Antibody Fv designs against a Rhodobacterales Roadblock/LAMTOR2 domain-containing protein

Target: MVVDELNTLRDSVSGCQMVAFADLSAHMILVTDSKTSHPREVLDDLCDEAATLLGRRGVPALGETPSNTAVWATQASLRVFLRAPGEPNDVLCCVCAPNVNVGRLVAKASACLDRISNG

Starting Fv: VH: EVQLVESGGGLVQPGGSLRLSCAASGYTFSNYAIHWVRQAPGKGLEWVARVDPEDGSTSYNQKFKGRFTLSVDNSKNTAYLQMNSLRAEDTAVYYCAREPMAWWGQGTLVTVSS VL: DIQMTQSPSSLSASVGDRVTITCRSSQSLEKLRGIYALHWYQQKPGKAPKLLIYTASNLESGVPSRFSGSGSGTDFTLTISSLQPEDFATYFCSQALSDSTTFGQGTKVEIK

A model of the two together, with the target as the first chain:
């Protein structure tokens, strides 16, 4: 189950608070980890952020070519967005505390996305 | 707060035309597709069409192709449903809804009667 | 076109009853492994539909936990574990696998 993969990812990285999977073509978070229910506004905002940072269908969001990974860090949070290889509208979203190790998070998130995409 | 407000409904004779409006607020209009869904009195929900404001692309329930046309005006955050060649069976409440379809307007009544 | 068939068309039940409504699609609604583009709506007279369950099993925020969704492939179920007075309404399933949407014909839940 995709939810089980999201739960495992969230629990495997200390400080990871929320993991979600988006379909950018439907403008929707399809599923989140099972920890708590999230308001629709929060889910929509997360989907908006993913689309803005990664760019949709070859449209650069940050003035660069579209990429498969975006990292956004502030004093309040660390956010990582990974586009599925070969599925340009499928995006894994991670929302974490600001001190989480980015490299470890991206590695584990990438492995999670591969399991979700290849199953 | 996401809000959708339909307008333009009313009484029209068979063969007539109406244009419905769906005024959207509380979010970035171009980021989300708008659907039109109708409900005849005492009946179920029937999907009419979808428009994506980002590029203006549309999808229609084949039942209505050729009679109904969707468009958007991004400067006004508004989607339009142009309905032509109206028939008595088009009498319904017409709702607009935003993707994800958690956000619906209040509906506007269209009555097609002699 | 994906056809959506709900069962039953109507039912009568008492407060406290467990209610089960089924929805069947003419083809698989799997969008991604284990994720189905199947949604459930509640509609009260004179009101717009309200989203209850998205992607077959995820409860929309603010919806009571007595509502649950299950199913896979082509067969889906909405369950109300203990019916409350405010749950007397019409329930619709929908598919959103692609740009189009199809609704089931609806299930009216009435007080007995």
């Amino acid at each position: 189950m995709v939810v089980d993969e999201l739960n495992t990812l969230r629990d495997s990285v200390s400080g990871c608070q929320m993991v979600a999977f988006a379909d950018l073509s439907a403008h929707m978070i399809l599923v989140t980890d099972s920890k708590t229910s999230h308001p629709r506004e929060v889910l929509d905002d997360l989907c908006d952020e993913a689309a803005t940072l990664l760019g949709r269908r070859g449209v650069p969001a940050l003035g660069e070519t579209p990429s498969n990974t975006a990292v956004w860090a502030t004093q309040a949070s660390l956010r990582v967005f990974l586009r599925a290889p070969g599925e340009p509208n499928d995006v894994l979203c991670c929302v974490c505390a600001p001190n989480v190790n980015v490299g470890r998070l991206v590695a584990k998130a990438s492995a999670c996305l591969d399991r979700i995409s290849n199953g | 707060e996401v809000q959708l407000v339909e307008s333009g409904g009313g009484l029209v004779q068979p063969g007539g035309s109406l244009r419905l409006s769906c005024a959207a607020s509380g979010y970035t209009f171009s980021n989300y597709a708008i659907h039109w869904v109708r409900q005849a009195p005492g009946k179920g929900l029937e999907w009419v069409a979808r428009v994506d404001p980002e590029d203006g692309s549309t999808s229609y329930n084949q039942k209505f192709k050729g009679r109904f046309t969707l468009s958007v005006d991004n400067s006004k955050n508004t989607a339009y449903l142009q309905m032509n060649s109206l028939r008595a069976e088009d009498t319904a409440v017409y709702y607009c809804a935003r993707e994800p379809m958690a956000w619906w307007g209040q509906g506007t009544l269209v009555t097609v009667s002699s | 076109d994906i056809q959506m068939t709900q069962s039953p068309s109507s039912l009568s039940a008492s407060v406290g009853d467990r209610v089960t409504i089924t929805c069947r699609s003419s083809q698989s609604l799997e969008k991604l492994r284990g994720i189905y583009a199947l949604h459930w709506y509640q509609q009260k007279p004179g009101k717009a539909p309200k989203l209850l369950i998205y992607t077959a099993s995820n409860l929309e925020s603010g919806v009571p936990s007595r509502f649950s969704g299950s199913g896979s492939g082509t067969d889906f179920t909405l369950t109300i574990s203990s019916l409350q007075p405010e749950d007397f309404a019409t329930y619709f399933c929908s598919q959103a696998l692609s740009d189009s949407t199809t609704f089931g014909q609806g299930t009216k839940v009435e007080i007995k």

The site combines a largely hydrophobic strand surface (Phe21, Met28, Leu30, Val31) with charged helix residues (Arg40, Asp44, Asp48) and nearby loops. Target residues are unprefixed, while H: and L: mark the binder's heavy and light chains, each numbered sequentially. Structures and binding changes alike are a model's predictions for each variant's interface, not measurements.

1. In L:p.Ile35Tyr + L:p.Ala37Leu, the original isoleucine rests on Val2, Leu30 and Val31, and the alanine has no steady contact. The design is predicted to be neutral, so the start remains the running best. The tyrosine keeps only Val31 while the leucine reaches Ala26, so gains and losses may cancel.

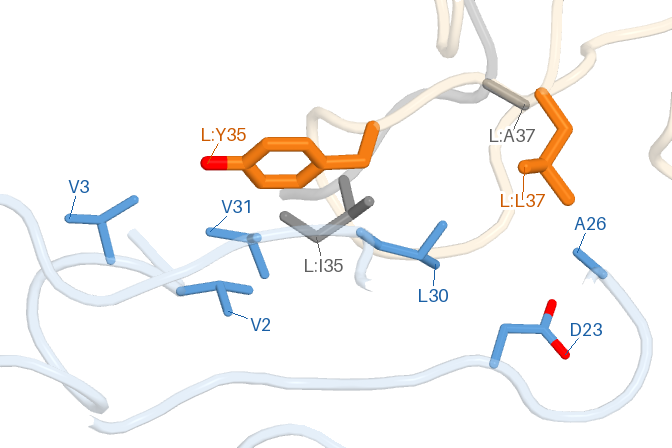
L:p.Ile35Tyr + L:p.Ala37Leu near Val2, Ala26, Leu30 and Val31, with old side chains gray, new ones orange and target residues blue. Here and below, any dashes link polar atoms that lie close in one sampled model; the text goes by what most predictions agree on, which may be fewer bonds.

2. H:p.Asp52Val + L:p.Glu60Phe replaces an aspartate grazing His27 and Arg56 and a glutamate salt-bridged to Arg40. The calculation strongly disfavors it. No reliable binding mode emerges, possibly because both acids facing target arginines are gone.

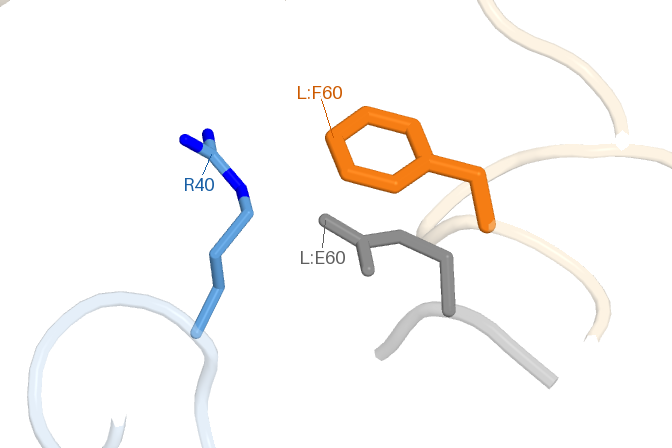
L:p.Glu60Phe beside Arg40.

3. L:p.Arg33His + L:p.Ile35Glu alters L:Ile35 and an arginine that hydrogen-bonds to the Arg115 backbone and touches Gly119. Computed binding drops sharply. The placement becomes uncertain; a carboxylate would plausibly suit the hydrophobic Val2/Leu30/Val31 patch poorly.

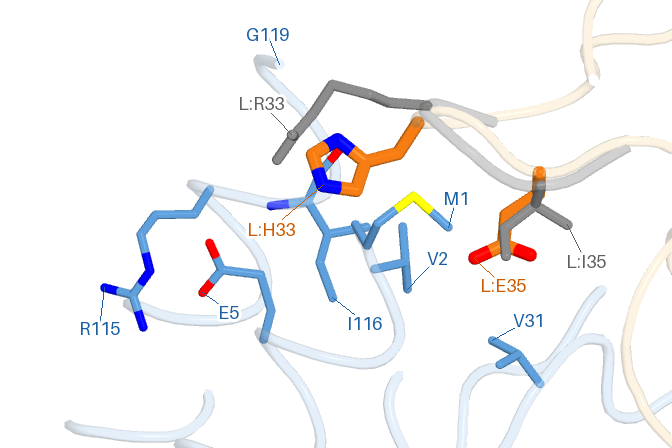
L:p.Arg33His + L:p.Ile35Glu laid onto the earlier pose, near Val2, Val31, Arg115 and Gly119.

4. L:p.Lys31Trp + L:p.Ile35Phe puts aromatics in place of Asp23's salt-bridge partner and the isoleucine on that patch. The predicted effect is strongly negative. The model finds no convincing pose, and losing the charge pair is one possible cause.

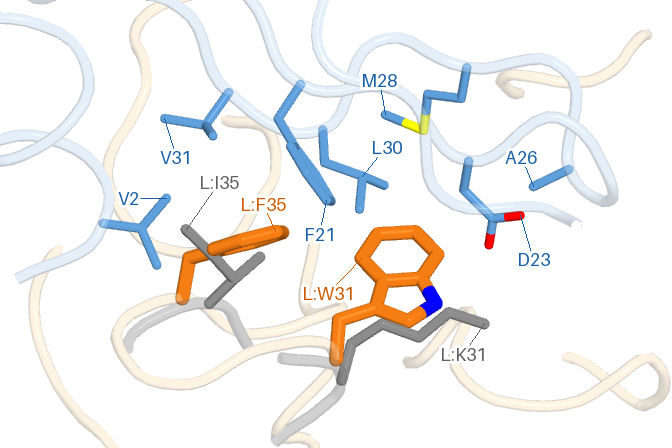
L:p.Lys31Trp + L:p.Ile35Phe near Phe21, Asp23, Leu30 and Val31.

5. H:p.Glu54Tyr + L:p.Ile35Phe repeats the L:Ile35 swap and replaces a glutamate paired with Arg56. This design is predicted to bind far more weakly. With no dependable pose, contacts cannot show which swap is responsible.

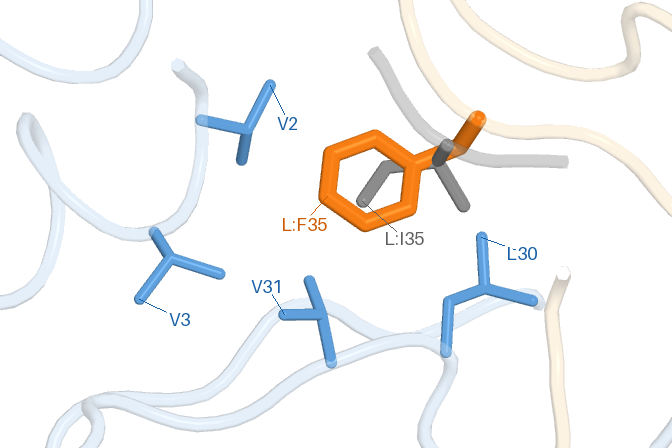
L:p.Ile35Phe near Val2, Leu30 and Val31.

6. H:p.Glu54Tyr + L:p.Tyr54Val changes the same glutamate and a framework tyrosine lying on Met28 and Leu30. Computed binding is essentially unchanged, and the start stays. H:Tyr54 finds no steady partner, and the valine retains Met28. The Arg56 bridge thus seems dispensable, casting suspicion on L:Phe35 in design 5, although tyrosine's acceptance there in design 1 remains unexplained.

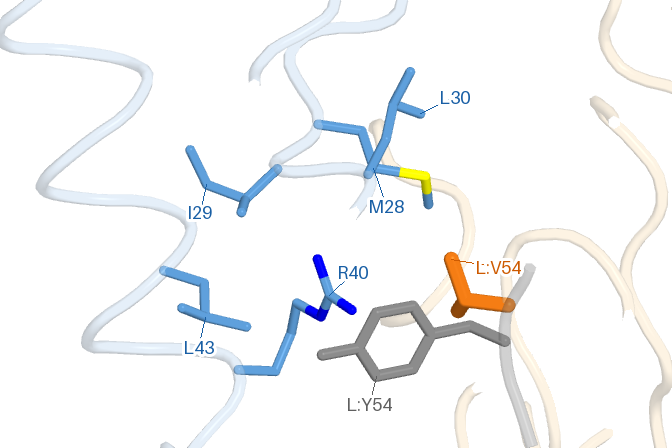
L:p.Tyr54Val near Met28 and Leu30.

7. H:p.Arg98His + H:p.Pro100Arg targets CDR-H3, where the arginine pairs with Asp44 and the proline sits against Met28 and Arg40. It is predicted to be highly deleterious. No trustworthy complex forms; the swaps probably trade a salt bridge for repulsion from Arg40.

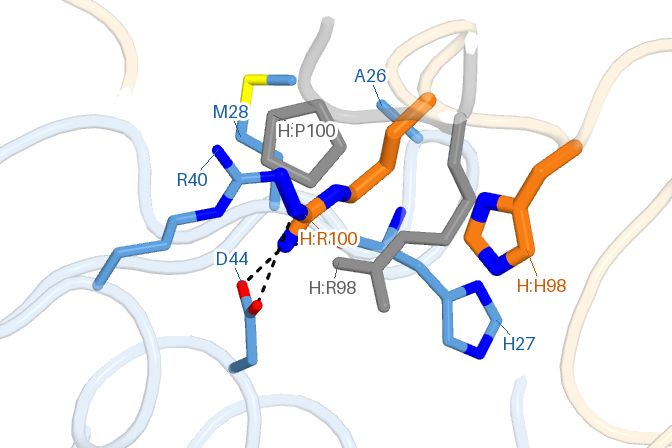
H:p.Arg98His + H:p.Pro100Arg near Met28, Arg40 and Asp44.

8. L:p.Lys31Asn + L:p.Tyr54Asn puts amides where the lysine meets Asp23 and the tyrosine covers Met28 and Leu30. Computed binding goes down steeply. The pose is unresolved, perhaps because asparagine supplies neither the charge nor the nonpolar surface.

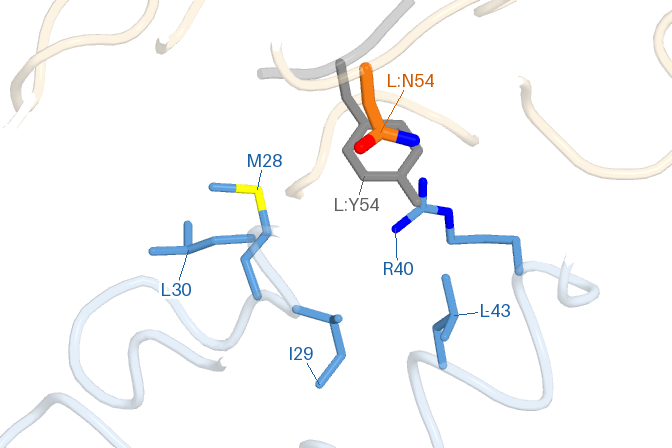
L:p.Tyr54Asn near Met28 and Leu30.

9. H:p.Pro100Phe + L:p.Lys31Arg revisits the proline on Met28 and Arg40 and the lysine at Asp23. The calculation favors this design, which becomes the running best. Phenylalanine keeps both partners, and arginine bridges to Asp90 as well as Asp23. A broader packing face and a wider-reaching charge could each contribute.

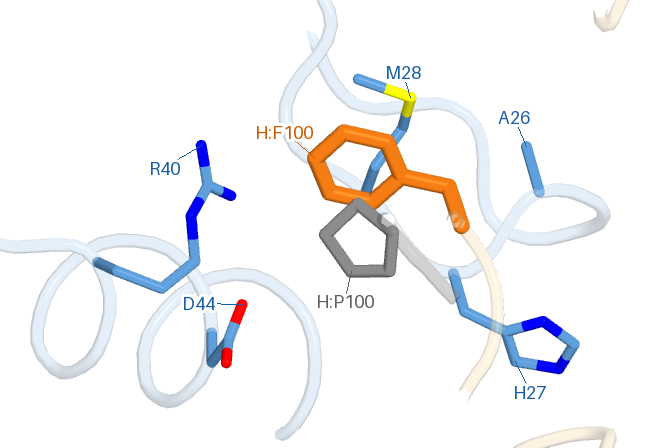
H:p.Pro100Phe near Met28 and Arg40.

10. H:p.Thr28Ile + H:p.Asn31Leu changes a threonine without steady contacts and an asparagine whose backbone hydrogen-bonds to His27. The predicted effect is positive, and both swaps are carried forward. Leucine keeps that bond and adds packing against His27, Asp48 and Arg56. It is the likelier contributor, since the isoleucine still has no partner.

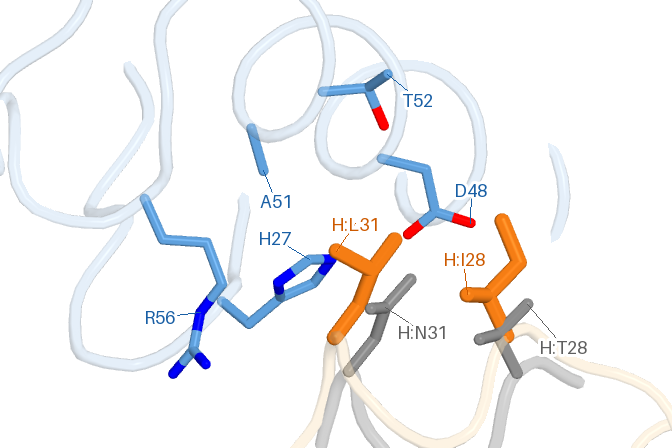
H:p.Thr28Ile + H:p.Asn31Leu near His27, Asp48 and Arg56.

11. H:p.Phe100Pro + L:p.Leu32Ser restores proline at the Met28/Arg40 contact and replaces a leucine resting on Phe21. Much weaker binding is predicted than for design 10. Proline touches Met28 and Asp44 but not Arg40, serine only brushes Phe21, and H:Leu31 loses packing on His27 and Asp48. Reduced hydrophobic coverage is the likely cost.

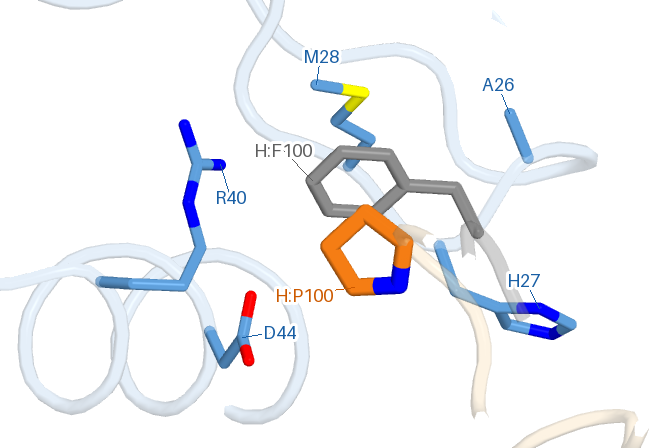
H:p.Phe100Pro near Met28, Arg40 and Asp44.

12. L:p.Leu32Thr + L:p.Glu60Gln alters the same leucine and Arg40's salt-bridge partner. The pair is heavily disfavored by the calculation. Threonine still touches Phe21 and adds Ile116, while glutamine hydrogen-bonds to Arg40. Contacts survive, so the lost charge, the less hydrophobic side chain or both may be responsible.

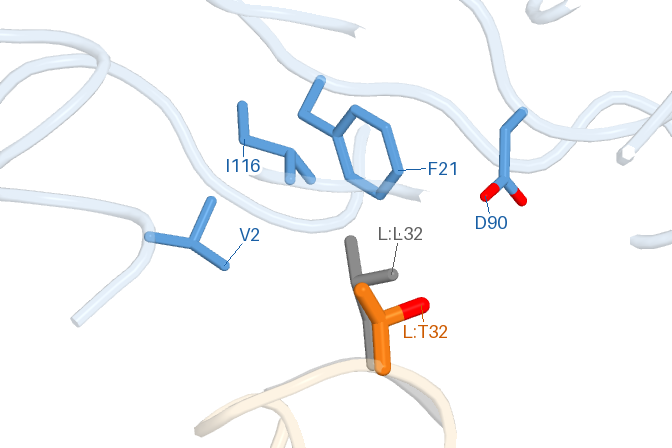
L:p.Leu32Thr near Phe21 and Ile116.

13. L:p.Arg33Leu + L:p.Tyr54Gln replaces residues now touching Gly119 and Met28, respectively. Computed binding goes down. Leucine merely skims Val2, and glutamine hydrogen-bonds to Arg40 and the Ile29 backbone. Those bonds apparently do not repay the lost packing.

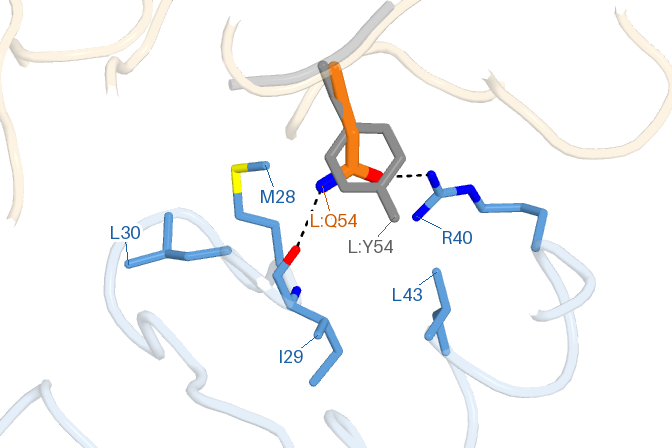
L:p.Tyr54Gln near Met28, Ile29 and Arg40.

14. L:p.Ile35Ser + L:p.Ser61Asp changes the isoleucine on Val2, Leu30 and Val31 and a serine against Pro39. The design is predicted to be deleterious. The new serine bonds to the Leu30 backbone and the aspartate to the Arg40 backbone, but uncovering the hydrophobic patch probably costs more.

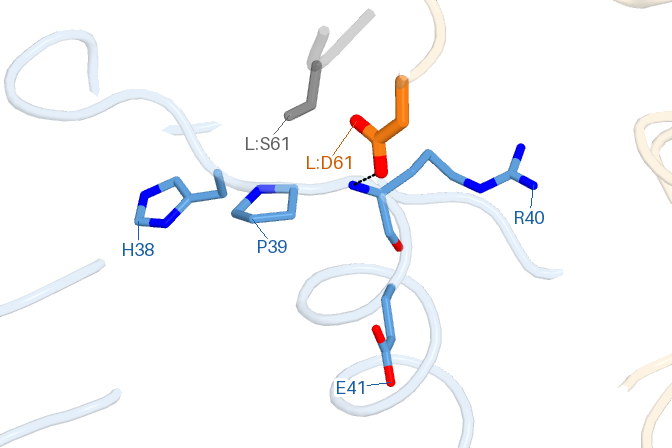
L:p.Ser61Asp near Pro39 and Arg40.

15. H:p.Glu99Gly + L:p.Ala37Met replaces a glutamate against Ala26 and an alanine with no steady partner. It is predicted to bind more tightly and becomes the running best. Methionine reaches Leu30, while glycine hardly contacts Ala26. Added hydrophobic packing may help, as may removing an acid from beside a nonpolar residue.

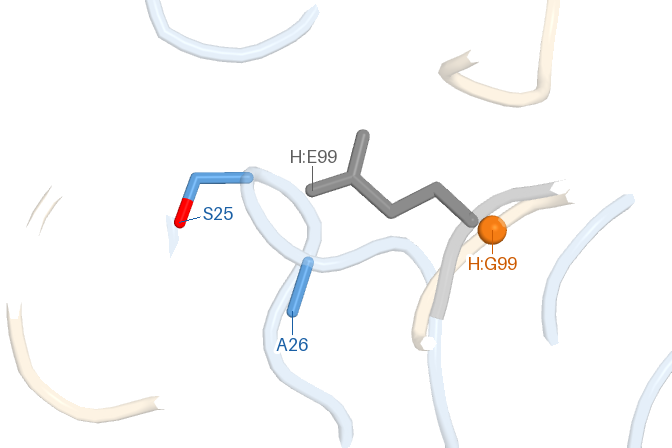
H:p.Glu99Gly near Ser25 and Ala26.

Design 15 is the overall best, with a confidently modelled interface and predicted binding far above the start. It carries H:p.Thr28Ile + H:p.Asn31Leu + H:p.Glu99Gly + H:p.Pro100Phe + L:p.Lys31Arg + L:p.Ala37Met.

Final Fv: VH: EVQLVESGGGLVQPGGSLRLSCAASGYIFSLYAIHWVRQAPGKGLEWVARVDPEDGSTSYNQKFKGRFTLSVDNSKNTAYLQMNSLRAEDTAVYYCARGFMAWWGQGTLVTVSS VL: DIQMTQSPSSLSASVGDRVTITCRSSQSLERLRGIYMLHWYQQKPGKAPKLLIYTASNLESGVPSRFSGSGSGTDFTLTISSLQPEDFATYFCSQALSDSTTFGQGTKVEIK

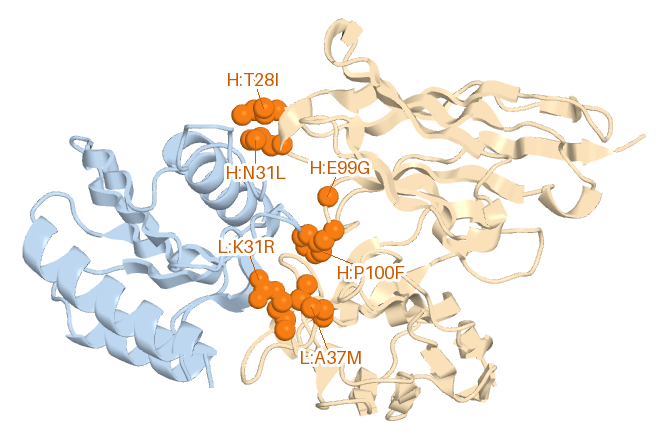
The final complex, with the target pale blue, the binder pale orange and side chains differing from the start as orange spheres.

Swaps came in pairs, so individual preferences are inferred. The predictions favor hydrophobic cover across the strands: L:Leu32 on Phe21, L:Ile35 on Val2, Leu30 and Val31, L:Met37 on Leu30, and H:Phe100 and L:Tyr54 on Met28. H:Leu31 and H:Tyr32 extend the packing to His27 and Asp48. Around this core they favor complementary charges, with L:Arg31 at Asp23 and Asp90, L:Glu60 at Arg40 and H:Arg98 at Asp44, while L:Arg33 holds the backbone at Arg115 and Gly119. H:Glu54 appears more negotiable.

The predictions argue against neutralizing those three charged positions, placing arginine at H:100, using phenylalanine at L:35, or putting polar side chains at L:32, L:35 or L:54, even where they add hydrogen bonds.